# A nanobody against a WYL domain-containing protein

The surface this binder covers is a patch of beta strands and adjoining loops on a WYL domain-containing protein from Pullulanibacillus, where nonpolar side chains mix with polar and acidic ones. The binder is a 126-residue nanobody with three variable loops, CDR1 to CDR3. Every structure here is a computer model, and every binding outcome is predicted from such models rather than measured.

Target sequence, possibly one domain of the protein: MAIKKHVGDIIEMIYLDQHGDMSQRTIKVISQRGALLVAYCYTKQSIRTFSTDNILSWKLIKRATVAS

Starting nanobody: QVQLVESGGGLVQAGGSLRLSCAASGRIDSTYIMGWFRQAQGKEREFVATIAWLGGPTYYTNSVKGRFTISRDDATNTVYLQMNSLKPEDTAIYYCAARRLSVGGRVSDPEKYAYWGQGTQVTVSS

A model of the two together, with the target as the first chain:
């Protein structure tokens, strides 16, 4: 499993969709429930649901700022 | 710099099973996708299955879903194709192939694969 992602994190990932297409996506994490990741996808400019099993690689771009 | 060698092909009766192996030599790591293609006589090479990382995403062509399972042993850089419930239309030369993740695009596109094995014949008798 990849390093844990937190709500509000901005990550860049290579994602394999259900049609067999790989693409690079930049997303902001909204929530994760099991194998489903809900995020704002900057690439598509919309909220999308991703299967974490289909994230081929990812890296953290910006960690969410924690309000103190 | 990467060599791929398939094995495990042969003649089998319809309904039978075969397990193909693809041993990779050279520098293959988690930045690659490995896959299987096949080519029947007189037809174009077609995609069968792909795997990115041990326990990671797999993708199969519709005609083999539920019958074929692709797996990978990352420690030995070997990819396996377990073929069950074989049918005469599965008869083909099976090729192992490798590509980089960074190339992107459809995993089923043979033009994206930089490395290919020599092929192994699978013949399914009726």
């Amino acid at each position: 499993m990849a390093i844990k992602k937190h709500v509000g994190d901005i990550i860049e990932m290579i994602y394999l969709d259900q049609h067999g297409d790989m693409s690079q996506r930049t997303i902001k994490v909204i929530s994760q429930r099991g194998a489903l990741l809900v995020a704002y996808c900057y690439t598509k400019q919309s909220i999308r649901t991703f299967s974490t099993d289909n994230i081929l690689s990812w890296k953290l771009i910006k960690r969410a700022t924690v309000a103190s | 710099q990467v060599q791929l060698v398939e094995s495990g092909g042969g003649l089998v009766q319809a309904g039978g099973s075969l397990r193909l192996s693809c041993a990779a030599s050279g520098r293959i790591d988690s930045t690659y996708i490995m896959g299987w293609f096949r080519q029947a006589q007189g037809k174009e090479r077609e995609f069968v299955a792909t795997i990115a990382w041990l326990g990671g995403p797999t993708y199969y062509t519709n005609s083999v879903k539920g019958r074929f399972t692709i797996s990978r042993d990352d420690a030995t850089n070997t990819v396996y194709l377990q073929m069950n419930s074989l049918k005469p239309e599965d008869t083909a030369i099976y090729y192992c192939a490798a590509r980089r993740l960074s190339v992107g695009g459809r995993v089923s596109d043979p033009e994206k694969y930089a490395y290919w094995g020599q092929g192994t014949q699978v013949t399914v008798s009726s």

Numbering runs sequentially along each chain, without an antibody scheme. Replacements are always in the binder, and each variant is built on and compared with the current lead, the best design so far.

## The binder's variable loops

The starting design has no reliable placement on the target, so its residues have no known partners. Is p.Ala52Leu/p.Gly104Ala, in CDR2 and CDR3, predicted to bind more or less avidly? Less avidly. Its placement is also uncertain, so contacts offer no explanation.

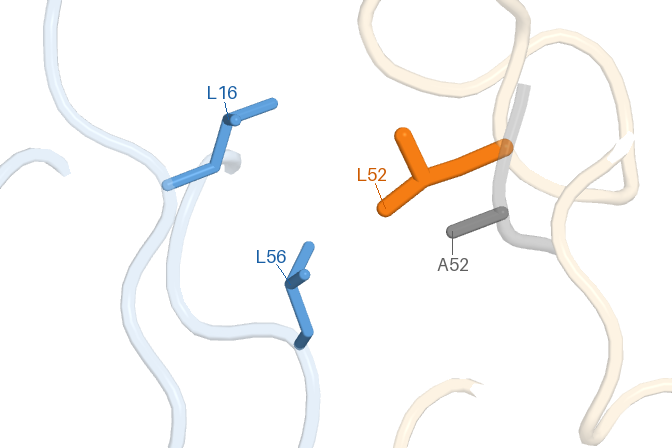
Close-up of p.Ala52Leu near target Leu16 and Leu56, with the old side chain gray, the new one orange and target residues blue. The close-ups each come from a single predicted structure, whose polar contacts are dashed; the text follows the consensus of the predictions, so the two can differ.

The pair p.Tyr59Asn/p.Val107Lys puts polar side chains into CDR2 and CDR3: keep or toss? Toss; predicted binding worsens. The model remains too unsettled to blame either replacement.

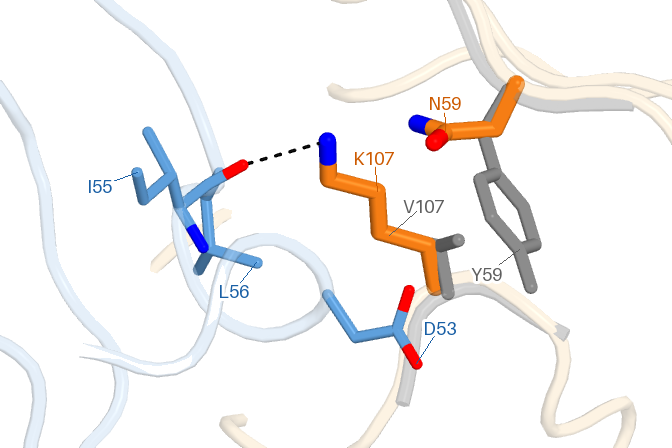
p.Tyr59Asn/p.Val107Lys with target Asp53, Ile55 and Leu56, the old binder laid onto the new pose.

Say we engineer p.Tyr59Asp, trading a ring for a short acid. Gain, loss or no real change? A predicted loss. No dependable contacts emerge, though the position may prefer a ring or dislike negative charge.

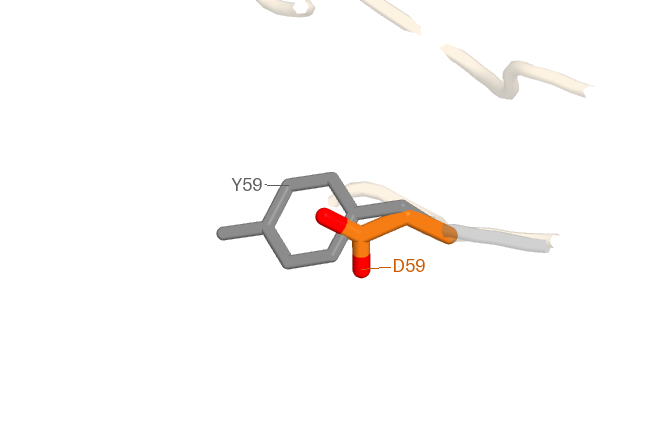
p.Tyr59Asp, the old binder laid onto the new pose, with no target residue close enough to draw.

Would p.Ile33Trp/p.Arg106Tyr, adding aromatic rings to CDR1 and CDR3, bind less well than the current lead? Yes, less well, by prediction. It finds no convincing position on the target, and the cause is unclear.

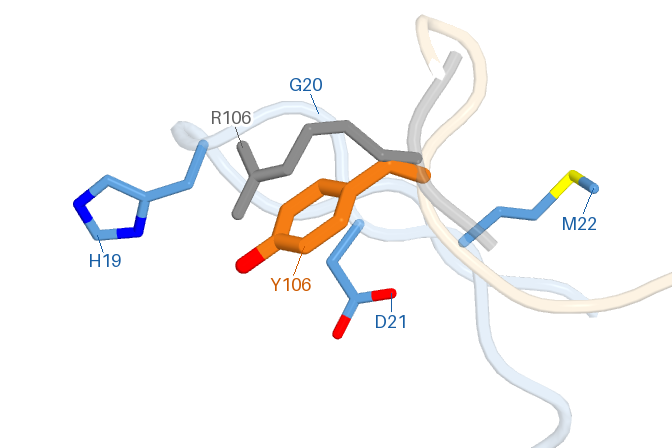
p.Arg106Tyr beside target His19, Gly20, Asp21 and Met22.

Where does p.Pro57Asn/p.Arg99Val stand, with a rigid proline gone from CDR2 and a charge from CDR3? Behind the current lead in predicted binding. Again, there are no trustworthy contacts to interpret.

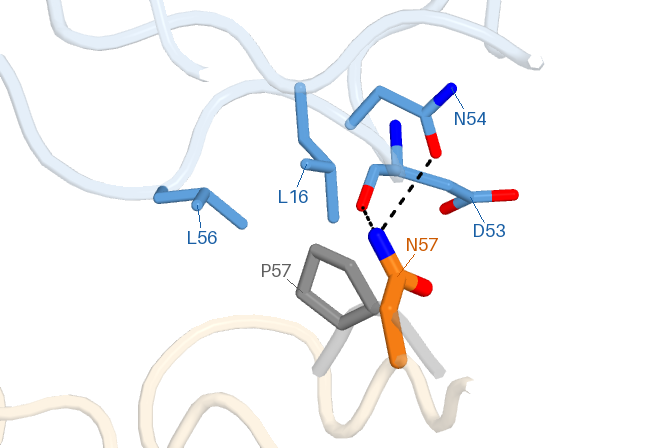
p.Pro57Asn near target Leu16, Asp53, Asn54 and Leu56.

Is p.Tyr59Phe, which removes only a hydroxyl, expected to bind more or less avidly? About equally, so the current lead stays. The placement is still doubtful, but comparison with Asp59 suggests that the ring matters more than the hydroxyl.

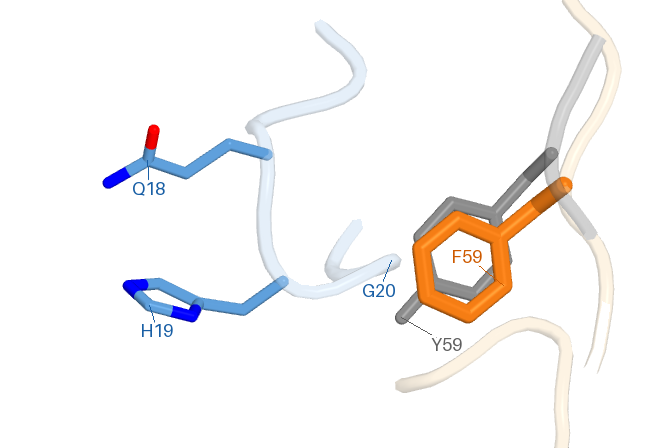
p.Tyr59Phe beside target Gln18, His19 and Gly20.

Both replacements in p.Pro57Lys/p.Tyr59Asn make CDR2 more polar: keep or toss? Toss; computed binding worsens. The pose stays unresolved, although every variant so far that loses the ring at 59 has fallen behind.

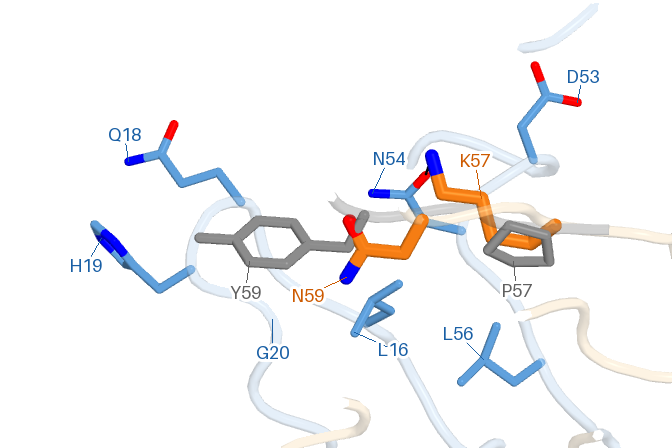
p.Pro57Lys/p.Tyr59Asn with target Leu16, Gln18 to Gly20, Asp53, Asn54 and Leu56.

Say we engineer p.Ile33Leu/p.Tyr59Phe, reshaping a CDR1 side chain and removing the hydroxyl at 59. Gain, loss or no real change? A predicted gain, and this becomes the current lead. The binder now takes a definite position, with Leu33 against target Met22 and Phe59 against target His19 and Gly20. Since Phe59 alone made little difference, Leu33 probably contributes, by itself or together with it. Leucine branches farther from the backbone than isoleucine and may fit the methionine better.

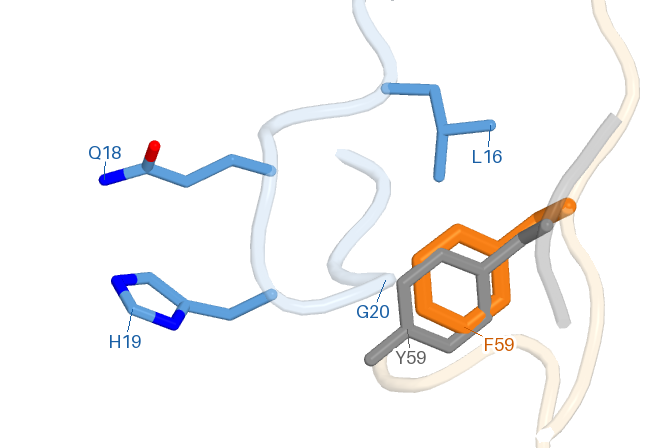
p.Tyr59Phe with target Leu16, Gln18, His19 and Gly20.

## The target's strands and the loop at Asp53

Binder Arg99 rests on target Met22, while Arg106 touches target Asp21 and forms a salt bridge with it. Would p.Arg99Asn/p.Arg106Trp bind less well? Yes, far less well in the prediction, and the defined pose disappears. Losing the charge opposite Asp21 is a plausible cause, but both arginines go at once.

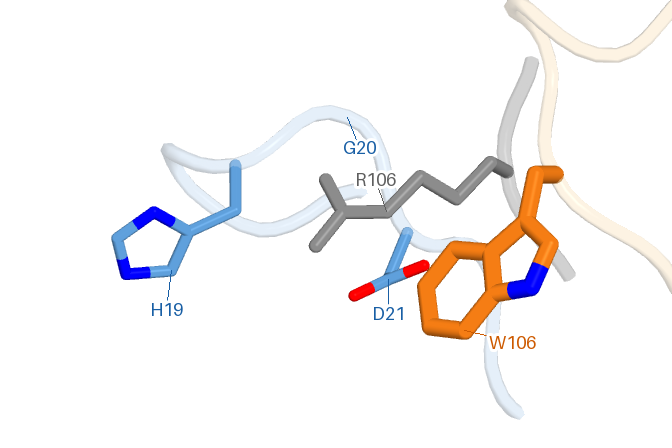
p.Arg106Trp with target His19, Gly20 and Asp21, the variant laid onto the earlier design's pose.

In CDR3, Leu101 lies against target Ile14 and Leu56, and Ser102 has no steady partner. Where does p.Leu101Glu/p.Ser102Trp stand? Behind the current lead in predicted binding, with no reliable placement. A charged glutamate would suit those two nonpolar partners poorly, though the bulky tryptophan could also interfere.

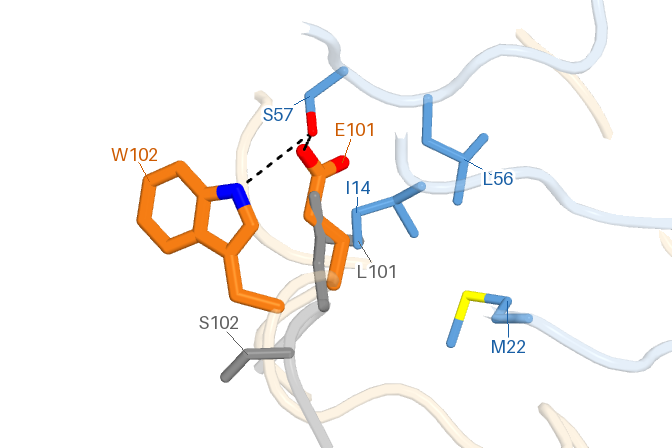
p.Leu101Glu/p.Ser102Trp near target Ile14, Met22, Leu56 and Ser57.

Binder Pro57 sits against target Asp53, Asn54 and Leu56. Is p.Pro57Tyr predicted to bind more or less avidly? Less avidly. The model no longer settles on a position, perhaps because tyrosine is too large for this spot.

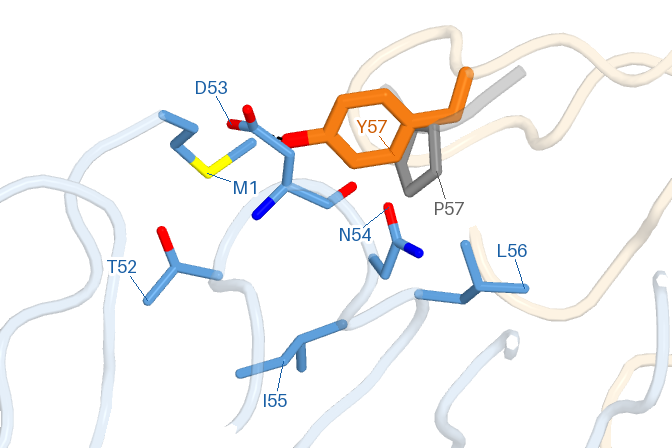
p.Pro57Tyr with target Met1 and Thr52 to Leu56.

Gly104 in CDR3 only grazes target Met22. Should we keep or toss p.Gly104Phe? Keep; predicted binding improves, giving a new current lead. Phe104 spreads over target Ile14, Ser23 and Gln24, probably burying surface that glycine left open. The gain comes even though binder Leu33 and Arg99 loosen from target Met22, and Pro57 from target Asp53.

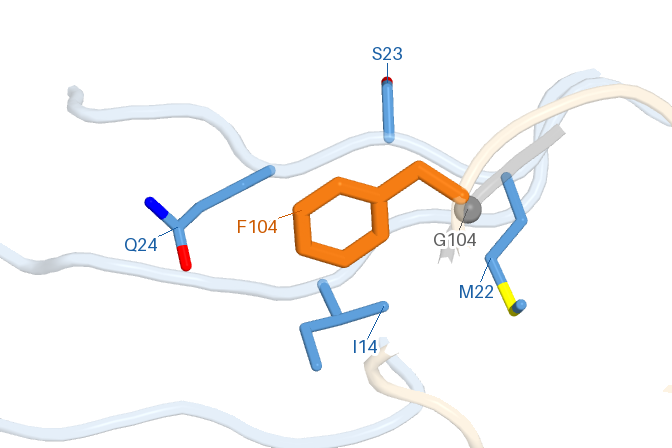
p.Gly104Phe with target Ile14, Met22, Ser23 and Gln24.

Say we engineer p.Phe104Gln, replacing the ring that covers target Ile14, Ser23 and Gln24. Gain, loss or no real change? A predicted loss. Gln104 still touches Ser23 and Gln24 and hydrogen-bonds to the latter's backbone, while binder Val107 gains contact with target Met22. Contact with Ile14 is gone, however, suggesting that nonpolar cover is worth more here than the hydrogen bond.

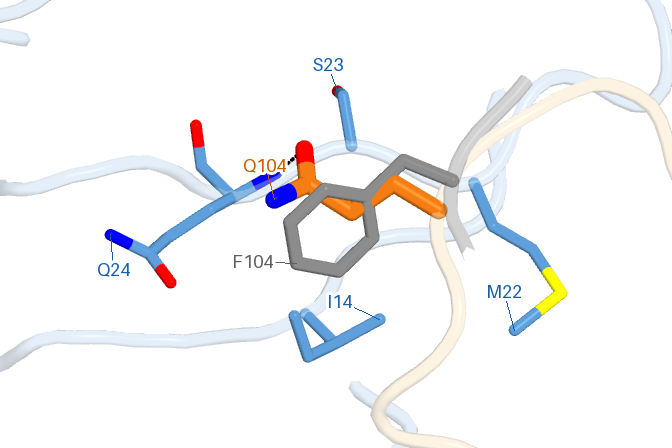
p.Phe104Gln with target Ile14, Met22, Ser23 and Gln24.

Binder Met34 has no steady target contact, and Pro57 now touches target Asn54 and Leu56. Would p.Met34Ile/p.Pro57Val bind less well? No, it is predicted to bind better and becomes the current lead. Val57 keeps the same partners, Ile34 has none, and Leu33 returns to target Met22. A subtle shift in the loops may be responsible, but neither replacement can take the credit alone.

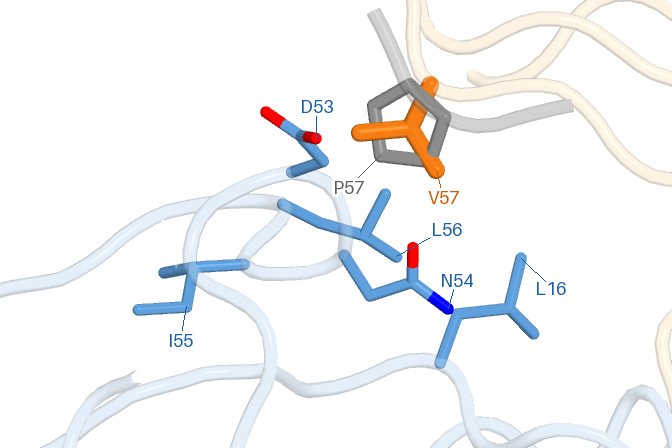
p.Pro57Val with target Leu16 and Asp53 to Leu56.

Where does p.Val57Ala stand, trimming the side chain that meets target Asn54 and Leu56? Level with the current lead in predicted binding, so valine stays. Ala57 just brushes target Leu16, Asp53, Asn54 and Leu56, and binder Arg106 gains a hydrogen bond to the backbone of target His19. Position 57 appears to tolerate small side chains without depending on close packing.

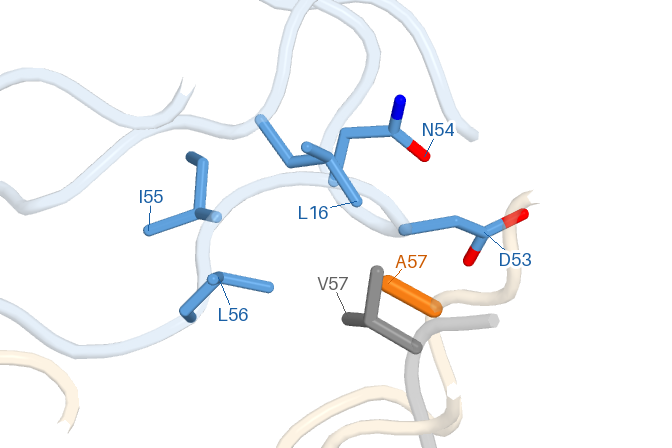
p.Val57Ala with target Leu16 and Asp53 to Leu56.

## CDR3 along target His19 to Gln24

Binder Leu54 in CDR2 has no lasting partner, and Arg106 lies against target Asp21. Is p.Leu54Ser/p.Arg106Lys predicted to bind more or less avidly? More avidly, and it becomes the current lead. Lys106 keeps the Asp21 contact and hydrogen-bonds to the backbone of target His19, while Ser54 stays clear of the target. Lysine may fit this acidic turn well, but removing an unused nonpolar side chain at 54 could also help.

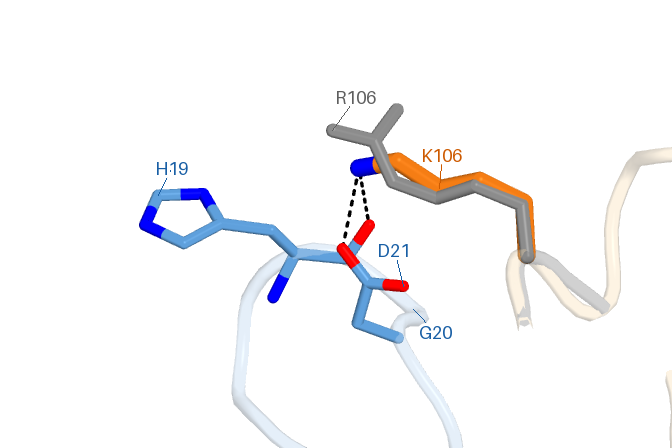
p.Arg106Lys beside target His19, Gly20 and Asp21.

Binder Arg100 skims target Met22, and Gly105 forms a backbone-to-backbone hydrogen bond with that same residue. Should we keep or toss p.Arg100Pro/p.Gly105Glu? Toss; predicted binding worsens greatly. Pro100 has no steady contact, Glu105 retains the hydrogen bond, and binder Val107 gains contact with Met22, so contacts explain little. Proline may distort CDR3, or glutamate may be repelled by target Asp21.

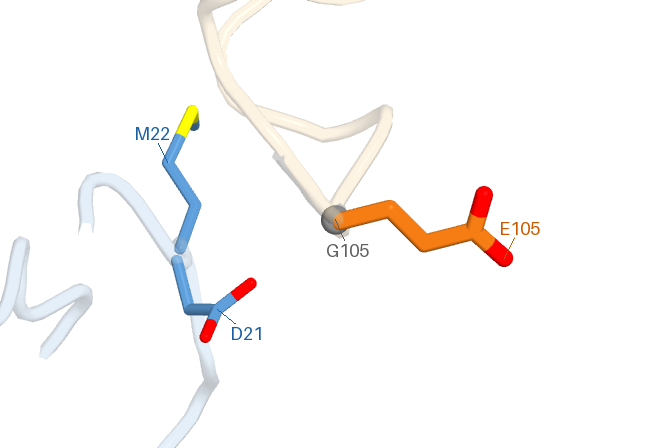
p.Gly105Glu beside target Asp21 and Met22.

Say we engineer p.Phe104Arg, putting a positive charge where the ring meets target Ile14, Ser23 and Gln24. Gain, loss or no real change? A large predicted loss. Arg104 touches Ser23 and hydrogen-bonds to Gln24, and binder Val107 again reaches target Met22. Like glutamine, arginine gives up Ile14, and the cost of partly burying a charge may explain the steeper fall.

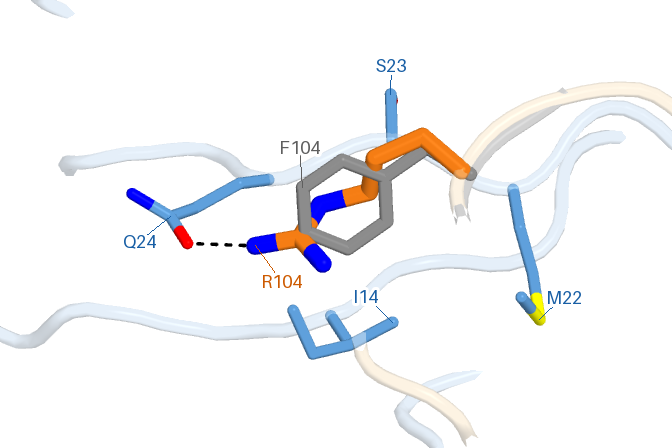
p.Phe104Arg with target Ile14, Met22, Ser23 and Gln24.

Binder Arg99 lightly touches target Met22, while Lys106 contacts target Asp21 and bonds to the His19 backbone. Would p.Arg99Leu/p.Lys106Arg bind less well? Yes, less well, as modelled. Leu99 and Phe104 now press on Met22, and Leu33 reaches target Leu56, but Arg106 keeps only the Asp21 contact. The lost hydrogen bond may outweigh the added packing, although removing Arg99 could matter too.

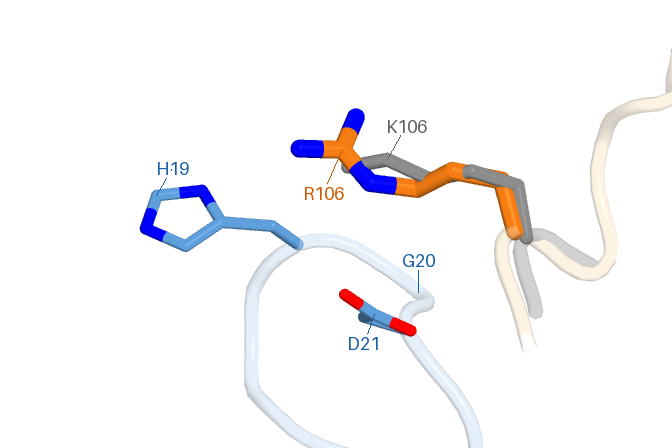
p.Lys106Arg beside target His19, Gly20 and Asp21.

## The whole interface

The best design overall carries p.Ile33Leu/p.Met34Ile/p.Leu54Ser/p.Pro57Val/p.Tyr59Phe/p.Gly104Phe/p.Arg106Lys. It is predicted to bind far better than the start, with moderate confidence in the modelled interface.

Final nanobody: QVQLVESGGGLVQAGGSLRLSCAASGRIDSTYLIGWFRQAQGKEREFVATIAWSGGVTFYTNSVKGRFTISRDDATNTVYLQMNSLKPEDTAIYYCAARRLSVFGKVSDPEKYAYWGQGTQVTVSS

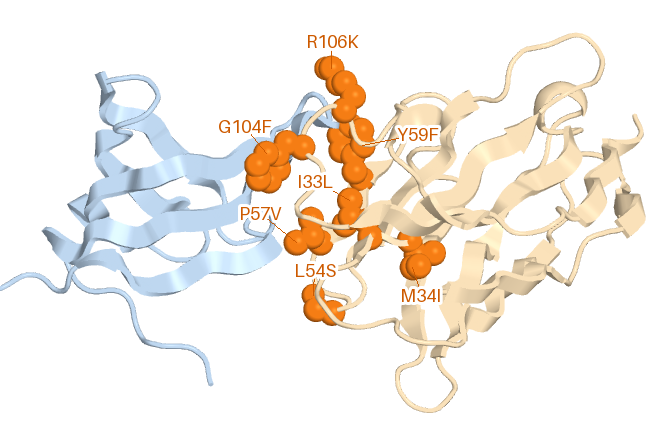
The final complex, with the target pale blue, the binder pale orange and side chains that differ from the start as orange spheres.

The predictions favor a binder that covers the target's nonpolar side chains and lays CDR3 along its backbone. The clearest preference is for phenylalanine at binder position 104, over target Ile14, Ser23 and Gln24. Next to it, binder Gly105 and Val107 pair their backbones with target Met22 and Gly20, and Val107 also touches target Leu16. A positive side chain at 106, lysine in the best design, suits the turn at target His19 and Asp21.

Around this core, the models favor leucine at binder position 33 against target Met22, and at 101 against target Leu56. They favor a small nonpolar residue at 57, beside target Leu16, Asn54 and Leu56, and an aromatic ring at 59, over target Leu16, His19 and Gly20.

The predictions argue against glutamine or arginine at binder position 104, even with a new hydrogen bond, and against tyrosine at 57 or aspartate at 59. Acids at 101 or 105, proline at 100, aromatics at 106 and removal of Arg99 also look unfavorable, though each is seen only alongside another replacement.